Scientist: The binder, a nanobody, covers a helical face of its target, an alphaproteobacterial nucleoside 2-deoxyribosyltransferase, along with a neighboring strand and loops.

Target: MSRPSIYLAGPEVFLADTVGFFAKKQALCRQFGFEPLAPLDAEHRDGEQPLSRRIYLRNVELARAADLVIANLSPFRGPSADVGTVWEVGFALALGKPVFGYSNDPRSYPERVAAHVHGQPLTRTDGRLFGADKLAVEDFGLADNLMIAECLMETGGMVLAEGNRPQPLDALDLFRVCLHRASERFSGSVLNP

Starting binder: QVQLVESGGGLVQAGGSLRLSCAASGSISSIYEAGWYRQAPGKERELVAAITDGGRTNYADSVKGRFTISRDNAKNTVYLQMNSLKPEDTAVYYCNFSELKLRGGYLYVKSYWGKGTPVTVSS

Predicted complex (target, then binder):
């Protein structure tokens, strides 16, 4: 019986030591009984296409092949999750795949915008929050844009650390929680209709 | 207020054994996972071993076959049996207990950490 496969979505492809980091994620996946599909550099089989196109096609291929997705939805270069990762989450959900999300930043979206964009508190006017850029900031008690937060509640959910202390982008404690949750779902398949 | 109390650390010669224990001193309604981490000087804290409420265990590759994690749910205690110790195992060992709480549609991990117990393995 083949092991269920996980597509490892997230901005960690931008780390200086991408290979070393993904070796850690992959080892954790195998410890939990999963086969990892990591978004590492593609083989140059189609050397005529631009590199960006080859990476896109490979990541789509891996996400389509996976039985589930675990996504690092930590803030990346701003208050929100990496846009490439968010796209991959939406793609996987449209294919009916389970998606388990986590963020190493437990702060609410208004707190993230205040910290990442303005370096100062938001202003409340007539029950709405505004940034220093005079644009409204959504305030639904969610950690990110409502489309990101709400879509995960339909499937594997979103895991955060309690408190208000961000952890590094590459912290793996919450990734391990996602693996535990995925393993319970896949090993106990007869328990939930 | 929950406090984790670690014991069993110390100085031991290479090839020796130690047994670490960690007990919760307060009431935790449920523990999703308990584990041991270690941090050597100049290095990042790393997972050594973990055990879930269902008994699933996970070990770092560097300790697999030498270390055994177990838990006593009646005592809210987790143990780490460390055999065939090597100088590379020298570190401060921290126990961790985690709860998983659903709140506002999100799953929150509340972690409790011990203060750490030093283990020194001499050659």
């Amino acid at each position: 019986m083949s092991r269920p496969s996980i597509y490892l979505a997230g901005p960690e492809v931008f780390l200086a030591d991408t290979v070393g980091f993904f070796a850690k994620k992959q080892a954790l996946c195998r410890q939990f009984g999963f086969e990892p599909l990591a978004p590492l550099d593609a083989e140059h089989r189609d050397g005529e296409q631009p590199l960006s196109r080859r990476i896109y096609l490979r990541n789509v291929e891996l996400a389509r092949a996976a039985d589930l997705v675990i996504a690092n939805l930590s803030p990346f270069r701003g208050p929100s999750a990496d846009v490439g990762t968010v796209w991959e989450v939406g793609f996987a959900l449209a294919l009916g795949k389970p998606v388990f999300g986590y963020s190493n930043d437990p702060r609410s979206y208004p707190e993230r915008v205040a910290a990442h964009v303005h370096g100062q508190p938001l202003t409340r006017t007539d029950g709405r929050l505004f940034g220093a850029d005079k644009l409204a900031v959504e305030d639904f008690g969610l950690a990110d844009n409502l489309m990101i937060a709400e879509c995960l509640m339909e499937t594997g959910g979103m895991v955060l650390a309690e408190g208000n202390r961000p952890q590094p982008l590459d912290a793996l404690d919450l990734f391990r929680v996602c693996l535990h949750r995925a393993s319970e779902r896949f090993s106990g398949s007869v328990l939930n209709p | 207020q929950v406090q984790l109390v670690e014991s069993g650390g110390g100085l031991v010669q290479a090839g020796g054994s130690l047994r670490l224990s960690c007990a919760a001193s307060g009431s935790i309604s449920s523990i999703y996972e308990a584990g041991w981490y270690r941090q050597a000087p100049g290095k990042e804290r790393e997972l050594v071993a973990a055990i879930t409420d269902g008994g699933r265990t996970n070990y770092a590759d560097s300790v697999k076959g030498r270390f055994t994690i177990s838990r006593d749910n009646a005592k809210n205690t987790v143990y780490l049996q460390m055999n065939s110790l090597k100088p590379e195992d020298t570190a401060v060992y921290y126990c961790n207990f985690s709860e998983l709480k659903l709140r506002g549609g999100y799953l929150y991990v509340k972690s409790y950490w011990g203060k750490g117990t030093p283990v020194t393995v001499s050659s």

Colleague: Every structure and outcome here is computed, not measured. Numbering is sequential along each chain, with no antibody scheme. The binder's CDR3 pairs with the target strand from Met158 to Glu162, while CDR1, CDR2 and framework residues meet the helix bearing Arg176 and His180. Each design is compared with its parent, the best so far.

Scientist: The binder's Tyr32 touches His180, Arg103 forms a salt bridge with Glu162, Tyr106 lies among Leu142, Met153 and Leu160, and Tyr108 also meets Leu160. If we introduced Y32L+R103L+Y106L+Y108D, should we expect improvement?

Colleague: No, expect a steep decline. No reliable pose emerges. Losing aromatic rings and putting an acid near the target's Glu162 could both hurt.

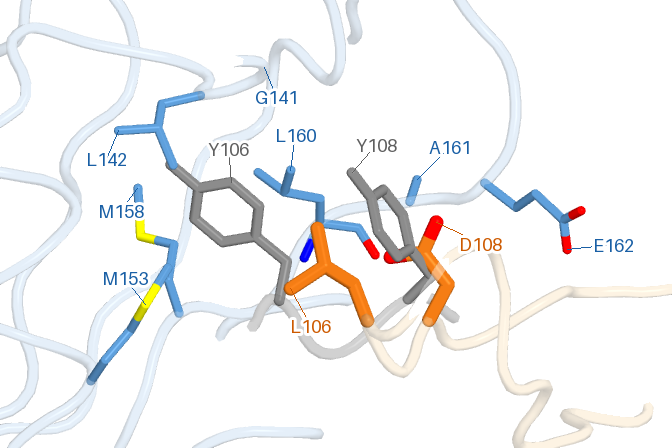
Y106L and Y108D laid onto the parent's pose near Met153, Leu160 and Glu162, with old side chains gray, new ones orange and target residues blue. Here and below, any dashes link polar atoms that lie close in one sampled model; some don't hold up in repeat predictions, and the text doesn't count them.

Scientist: Leu107 makes backbone hydrogen bonds with the target's Met158 and Leu160. Would binding be better or worse after L107P+Y108F, which also alters the ring against Leu160?

Colleague: Far worse, by prediction, and the binder's placement is uncertain. Proline has no amide hydrogen, so it probably disrupts the strand pairing.

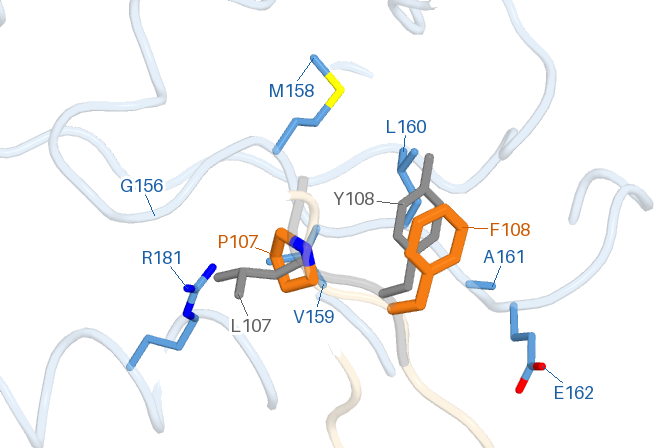
L107P and Y108F beside Met158, Val159 and Leu160.

Scientist: Glu33 engages the target's Arg176 and His180, and Leu100 rests against Arg181. Does E33K+L100V make the binder stick better?

Colleague: No, predicted binding is much worse, with no trustworthy pose. Lysine would turn a salt bridge with Arg176 into repulsion, though the shorter valine may contribute.

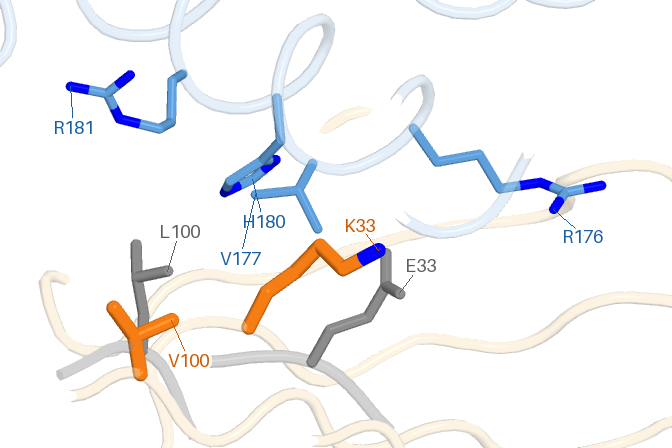
E33K and L100V near Arg176, His180 and Arg181.

Scientist: Tyr32 leans on the target's His180, and Gly105 grazes Met153. Is Y32H+G105D an improvement?

Colleague: No, a predicted regression. Without a dependable pose, contacts cannot say why, although aspartate may suit methionine's greasy surroundings poorly.

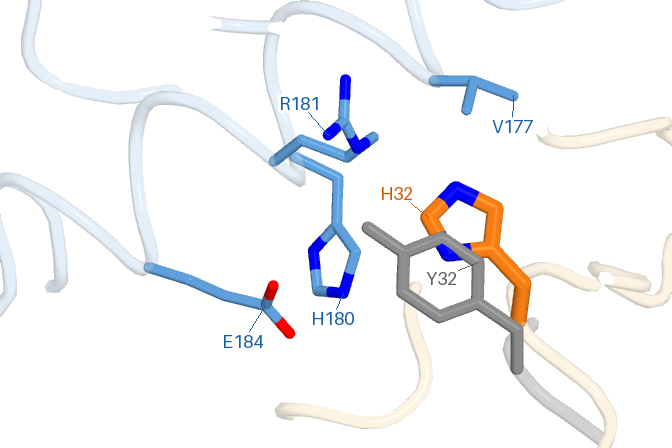
Y32H near Val177, His180 and Glu184.

Scientist: Besides its nonpolar contacts, Tyr106 hydrogen-bonds to the backbone of the target's Ala143. Should we expect Y32R+Y106L, which also replaces the ring on His180, to help?

Colleague: No, expect a large decline and no settled pose. Leucine cannot make that bond, and arginine adds positive charge near an already basic helix.

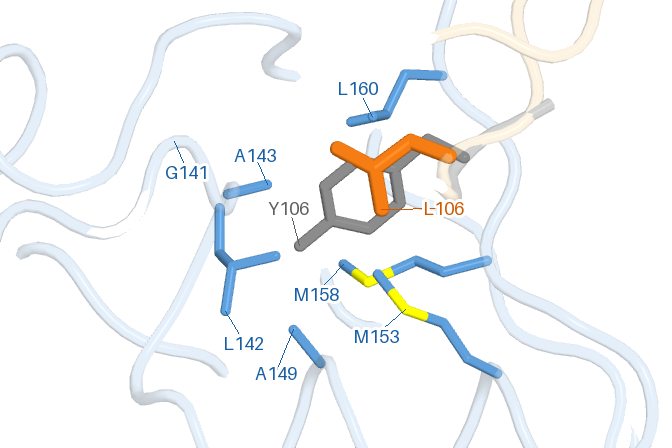
Y106L among Leu142, Ala143, Met153 and Leu160.

Scientist: Leu107's side chain meets the target's Val159 and Arg181, and Val109's meets Leu174 and Val177. Better or worse after L107Y+V109A?

Colleague: Better, the prediction says, so this becomes the parent. Tyr107 adds contact with Gly157 and Met158 and a hydrogen bond to Arg181. Ala109 gives up valine's packing but keeps its backbone bonds, and the binder's Leu100 now reaches Val177. The ring's wider coverage plausibly helps, but neither mutation appears alone.

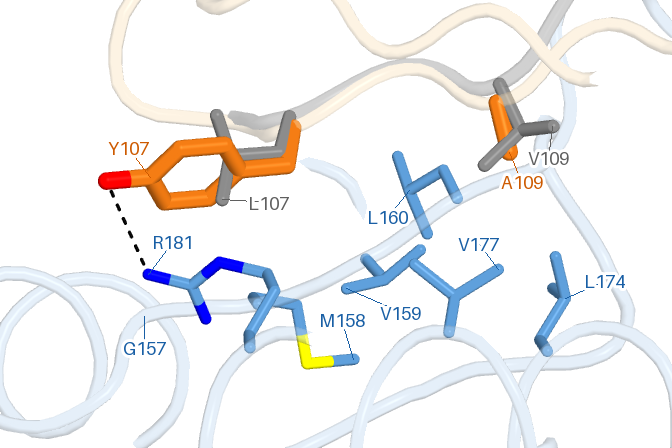
L107Y and V109A near Val159, Leu174, Val177 and Arg181.

Scientist: Gly104 only brushes the target's Met153, while Tyr107 bridges the strand and Arg181. Does G104N+Y107R tighten binding?

Colleague: No, it is predicted to weaken it, and the pose shifts. Asn104 makes only glancing contact. Arg107 keeps the backbone pairing but probably repels Arg181.

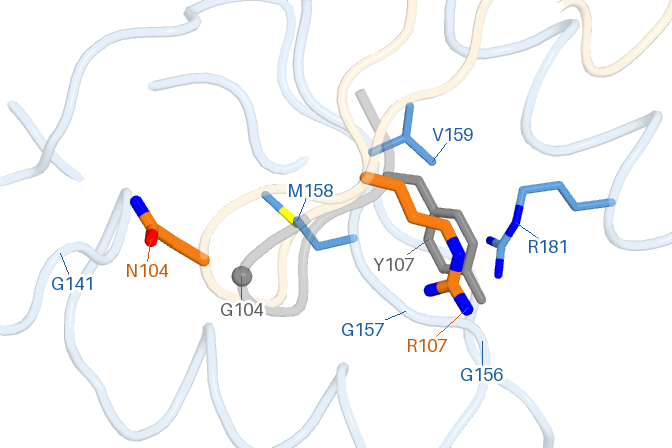
Y107R and G104N near Gly141, Val159 and Arg181.

Scientist: Tyr32 now covers the target's Val177 and His180, and Arg103 pairs with Glu162. Does Y32P+R103W represent an improvement?

Colleague: No, a computed step back. Pro32 merely skims Glu184, and Trp103 finds no lasting partner. The binder's Glu99 also ends up near Glu162, so lost packing and poorer charge balance may both matter.

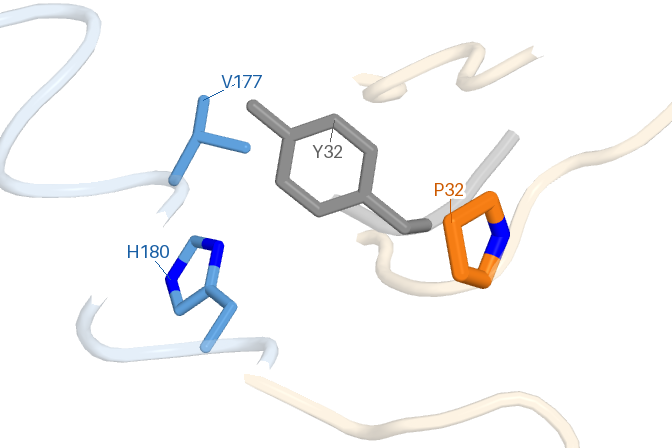
Y32P beside Val177 and His180.

Scientist: If we introduced Y32F+Y106L, changing the tyrosines on the target's His180 and in its Leu142 patch, should we expect a gain?

Colleague: No, expect a decline. Phe32 preserves tyrosine's contacts, but Leu106 holds only Met153 and loses the Ala143 bond. That points to position 106, where leucine seems too short to span the patch.

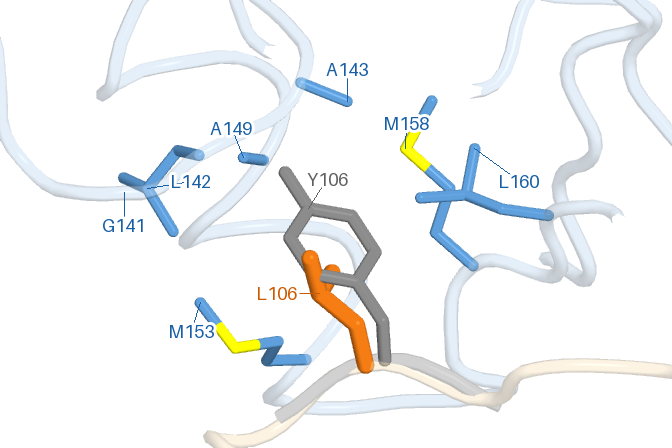
Y106L near Leu142, Ala143, Met153 and Met158.

Scientist: Gly104 and Gly105 both skim the target's Met153. Changing them along with those same tyrosines gives Y32L+G104A+G105M+Y106L. Better or worse?

Colleague: Much worse, apparently, with no convincing modelled pose. Beyond the missing rings, the CDR3 turn may need glycine's flexibility.

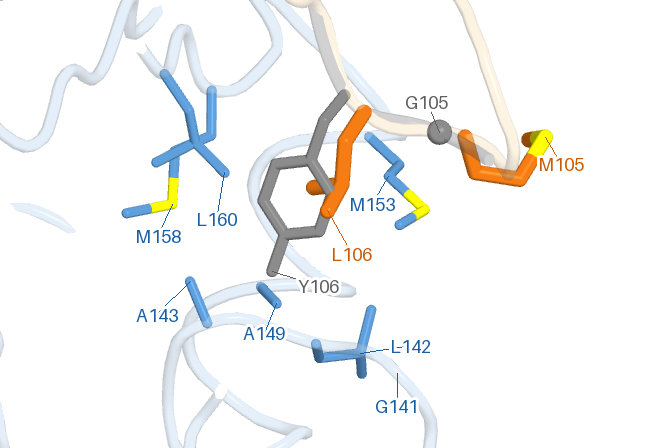
Y106L and G105M near Leu142, Met153 and Met158.

Scientist: Thr52 sits against the target's His180, and Tyr107 hydrogen-bonds to Arg181. Does T52S+Y107L make it stick better?

Colleague: No, modelled binding worsens. Ser52 hardly reaches His180, and Leu107 loses the Arg181 bond and Gly157 contact. Both smaller side chains likely leave surface uncovered.

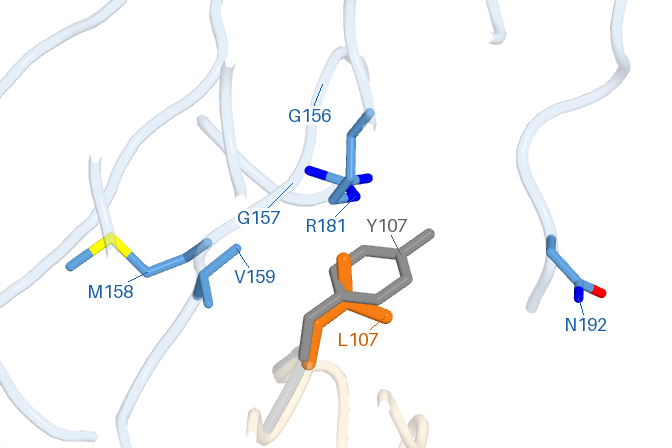
Y107L beside Gly157, Val159 and Arg181.

Scientist: Asp53 lies near the target's like-charged Glu184, Gly104 near Met153, Tyr107 against Arg181, and Tyr108 over Leu160 and Glu162. Is D53T+G104E+Y107H+Y108H an improvement?

Colleague: No, a predicted regression, although Thr53 removes the repulsion. Glu104 adds little, and His107 keeps most of tyrosine's contacts. His108 scarcely meets Leu160 or Glu162, so weaker packing there is one possible cause.

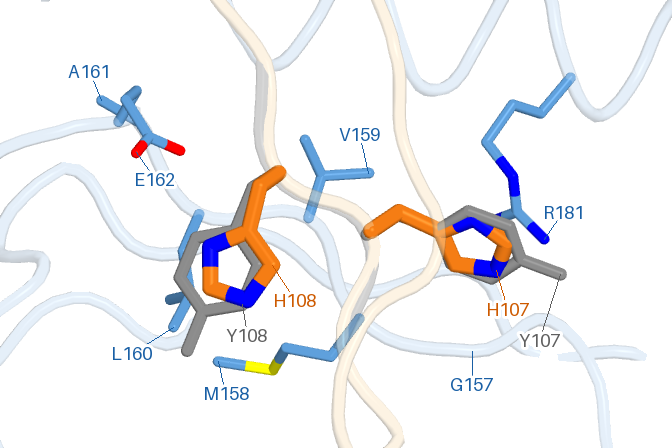
Y107H and Y108H along Val159, Leu160, Glu162 and Arg181.

Scientist: Tyr108 covers the target's Leu160 and Glu162, while Ser111 has no stable contact. Should we expect Y108I+S111L to improve the binder?

Colleague: Yes, a large improvement is expected, making this the parent. Ile108 keeps both contacts, Leu111 reaches Asp173, and Tyr32 gains a hydrogen bond to Glu184, though Arg103's salt bridge goes. Isoleucine's preference for strands and leucine's added surface may both help.

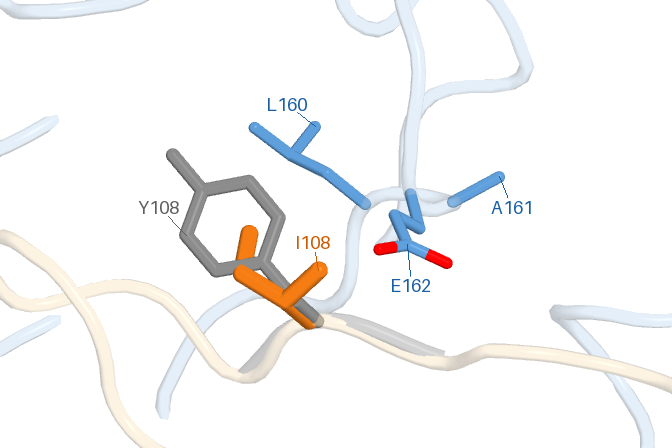
Y108I beside Leu160, Ala161 and Glu162.

Scientist: Asn58 hydrogen-bonds to the target's Gln31, and Ile108 lies across Leu160 and Glu162. Better or worse after N58F+I108Y?

Colleague: Worse, in the prediction. Phe58 trades that bond for packing against the target's Phe32. Tyr108 touches the same residues as isoleucine, but the binder's Lys110 loses its salt bridge to Glu162. Either lost polar contact could explain it.

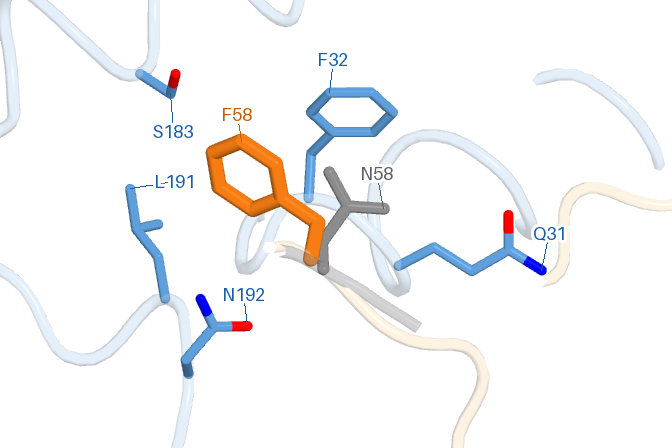
N58F near the target's Gln31 and Phe32.

Scientist: Tyr32 meets the target's His180, Arg181 and Glu184; Gly105 is by Met153, Lys110 by Glu162 and Leu111 by Asp173. Does Y32H+G105D+K110R+L111P strengthen binding?

Colleague: No, it is predicted to weaken it greatly. His32 retains only His180, Asp105 approaches the acidic Glu150, and Pro111 leaves Asp173. Arg110 keeps the salt bridge, so it looks the least likely culprit.

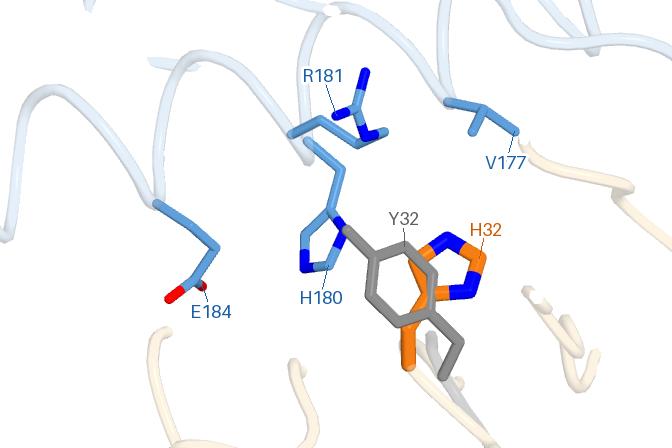
Y32H near His180, Arg181 and Glu184.

Scientist: In this parent, Glu33 just rests on the target's His180, Thr57 and Ser98 have no consistent partner, and Lys110 pairs with Glu162. Is E33D+T57A+S98I+K110R an improvement?

Colleague: Yes, a predicted improvement, and it is kept. Asp33 restores the Arg176 salt bridge and His180 hydrogen bond, and Ile98 packs against Val177. Ala57 stays clear, and Arg110 does lysine's job. The new contacts probably account for the gain, though their shares are unknown.

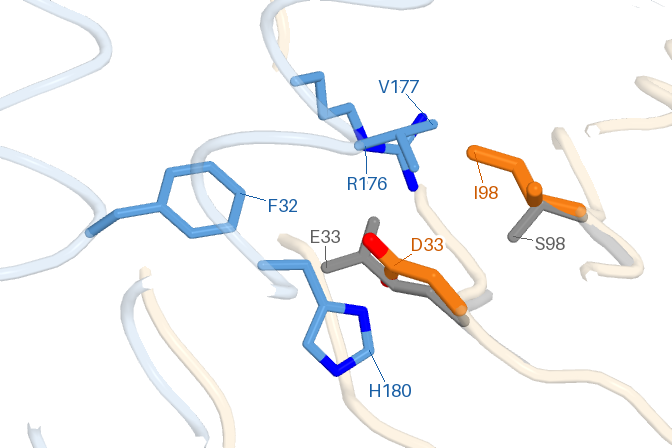
E33D and S98I near Arg176, Val177 and His180.

Scientist: Which design is best overall?

Colleague: That one, predicted to bind far better than the start, with a confidently modelled interface. It carries E33D+T57A+S98I+L107Y+Y108I+V109A+K110R+S111L.

Its sequence: QVQLVESGGGLVQAGGSLRLSCAASGSISSIYDAGWYRQAPGKERELVAAITDGGRANYADSVKGRFTISRDNAKNTVYLQMNSLKPEDTAVYYCNFIELKLRGGYYIARLYWGKGTPVTVSS

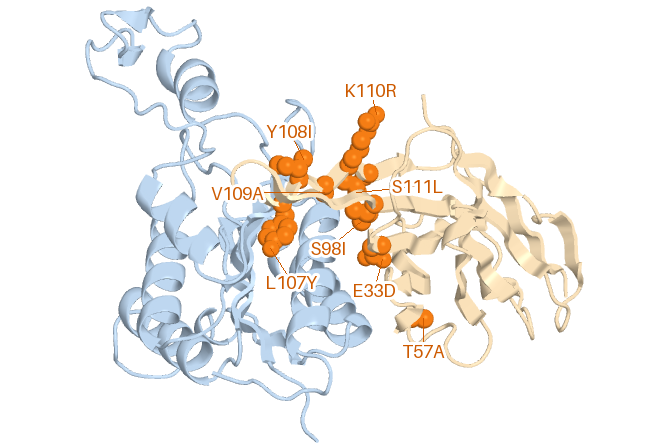
The final complex, with the target pale blue, the binder pale orange and side chains that differ from the start as orange spheres.

Scientist: What does this target want from a binder?

Colleague: The predictions favor backbone pairing from binder positions 107 and 109 to the target's strand. Around it, they favor tyrosine at 106 for the Leu142 patch, tyrosine at 107 for Arg181, nonpolar side chains at 98, 100, 108 and 111, and a positive charge at 110 for Glu162. Facing the helix, they favor a large aromatic at 32, an acid at 33 for Arg176, and threonine at 52, with asparagine at 58 for Gln31.

They disfavor proline in the paired strand, positive charges at 33 or 107, leucine at 106, and replacing glycines 104 and 105. Since every design combines mutations, each preference is an inference.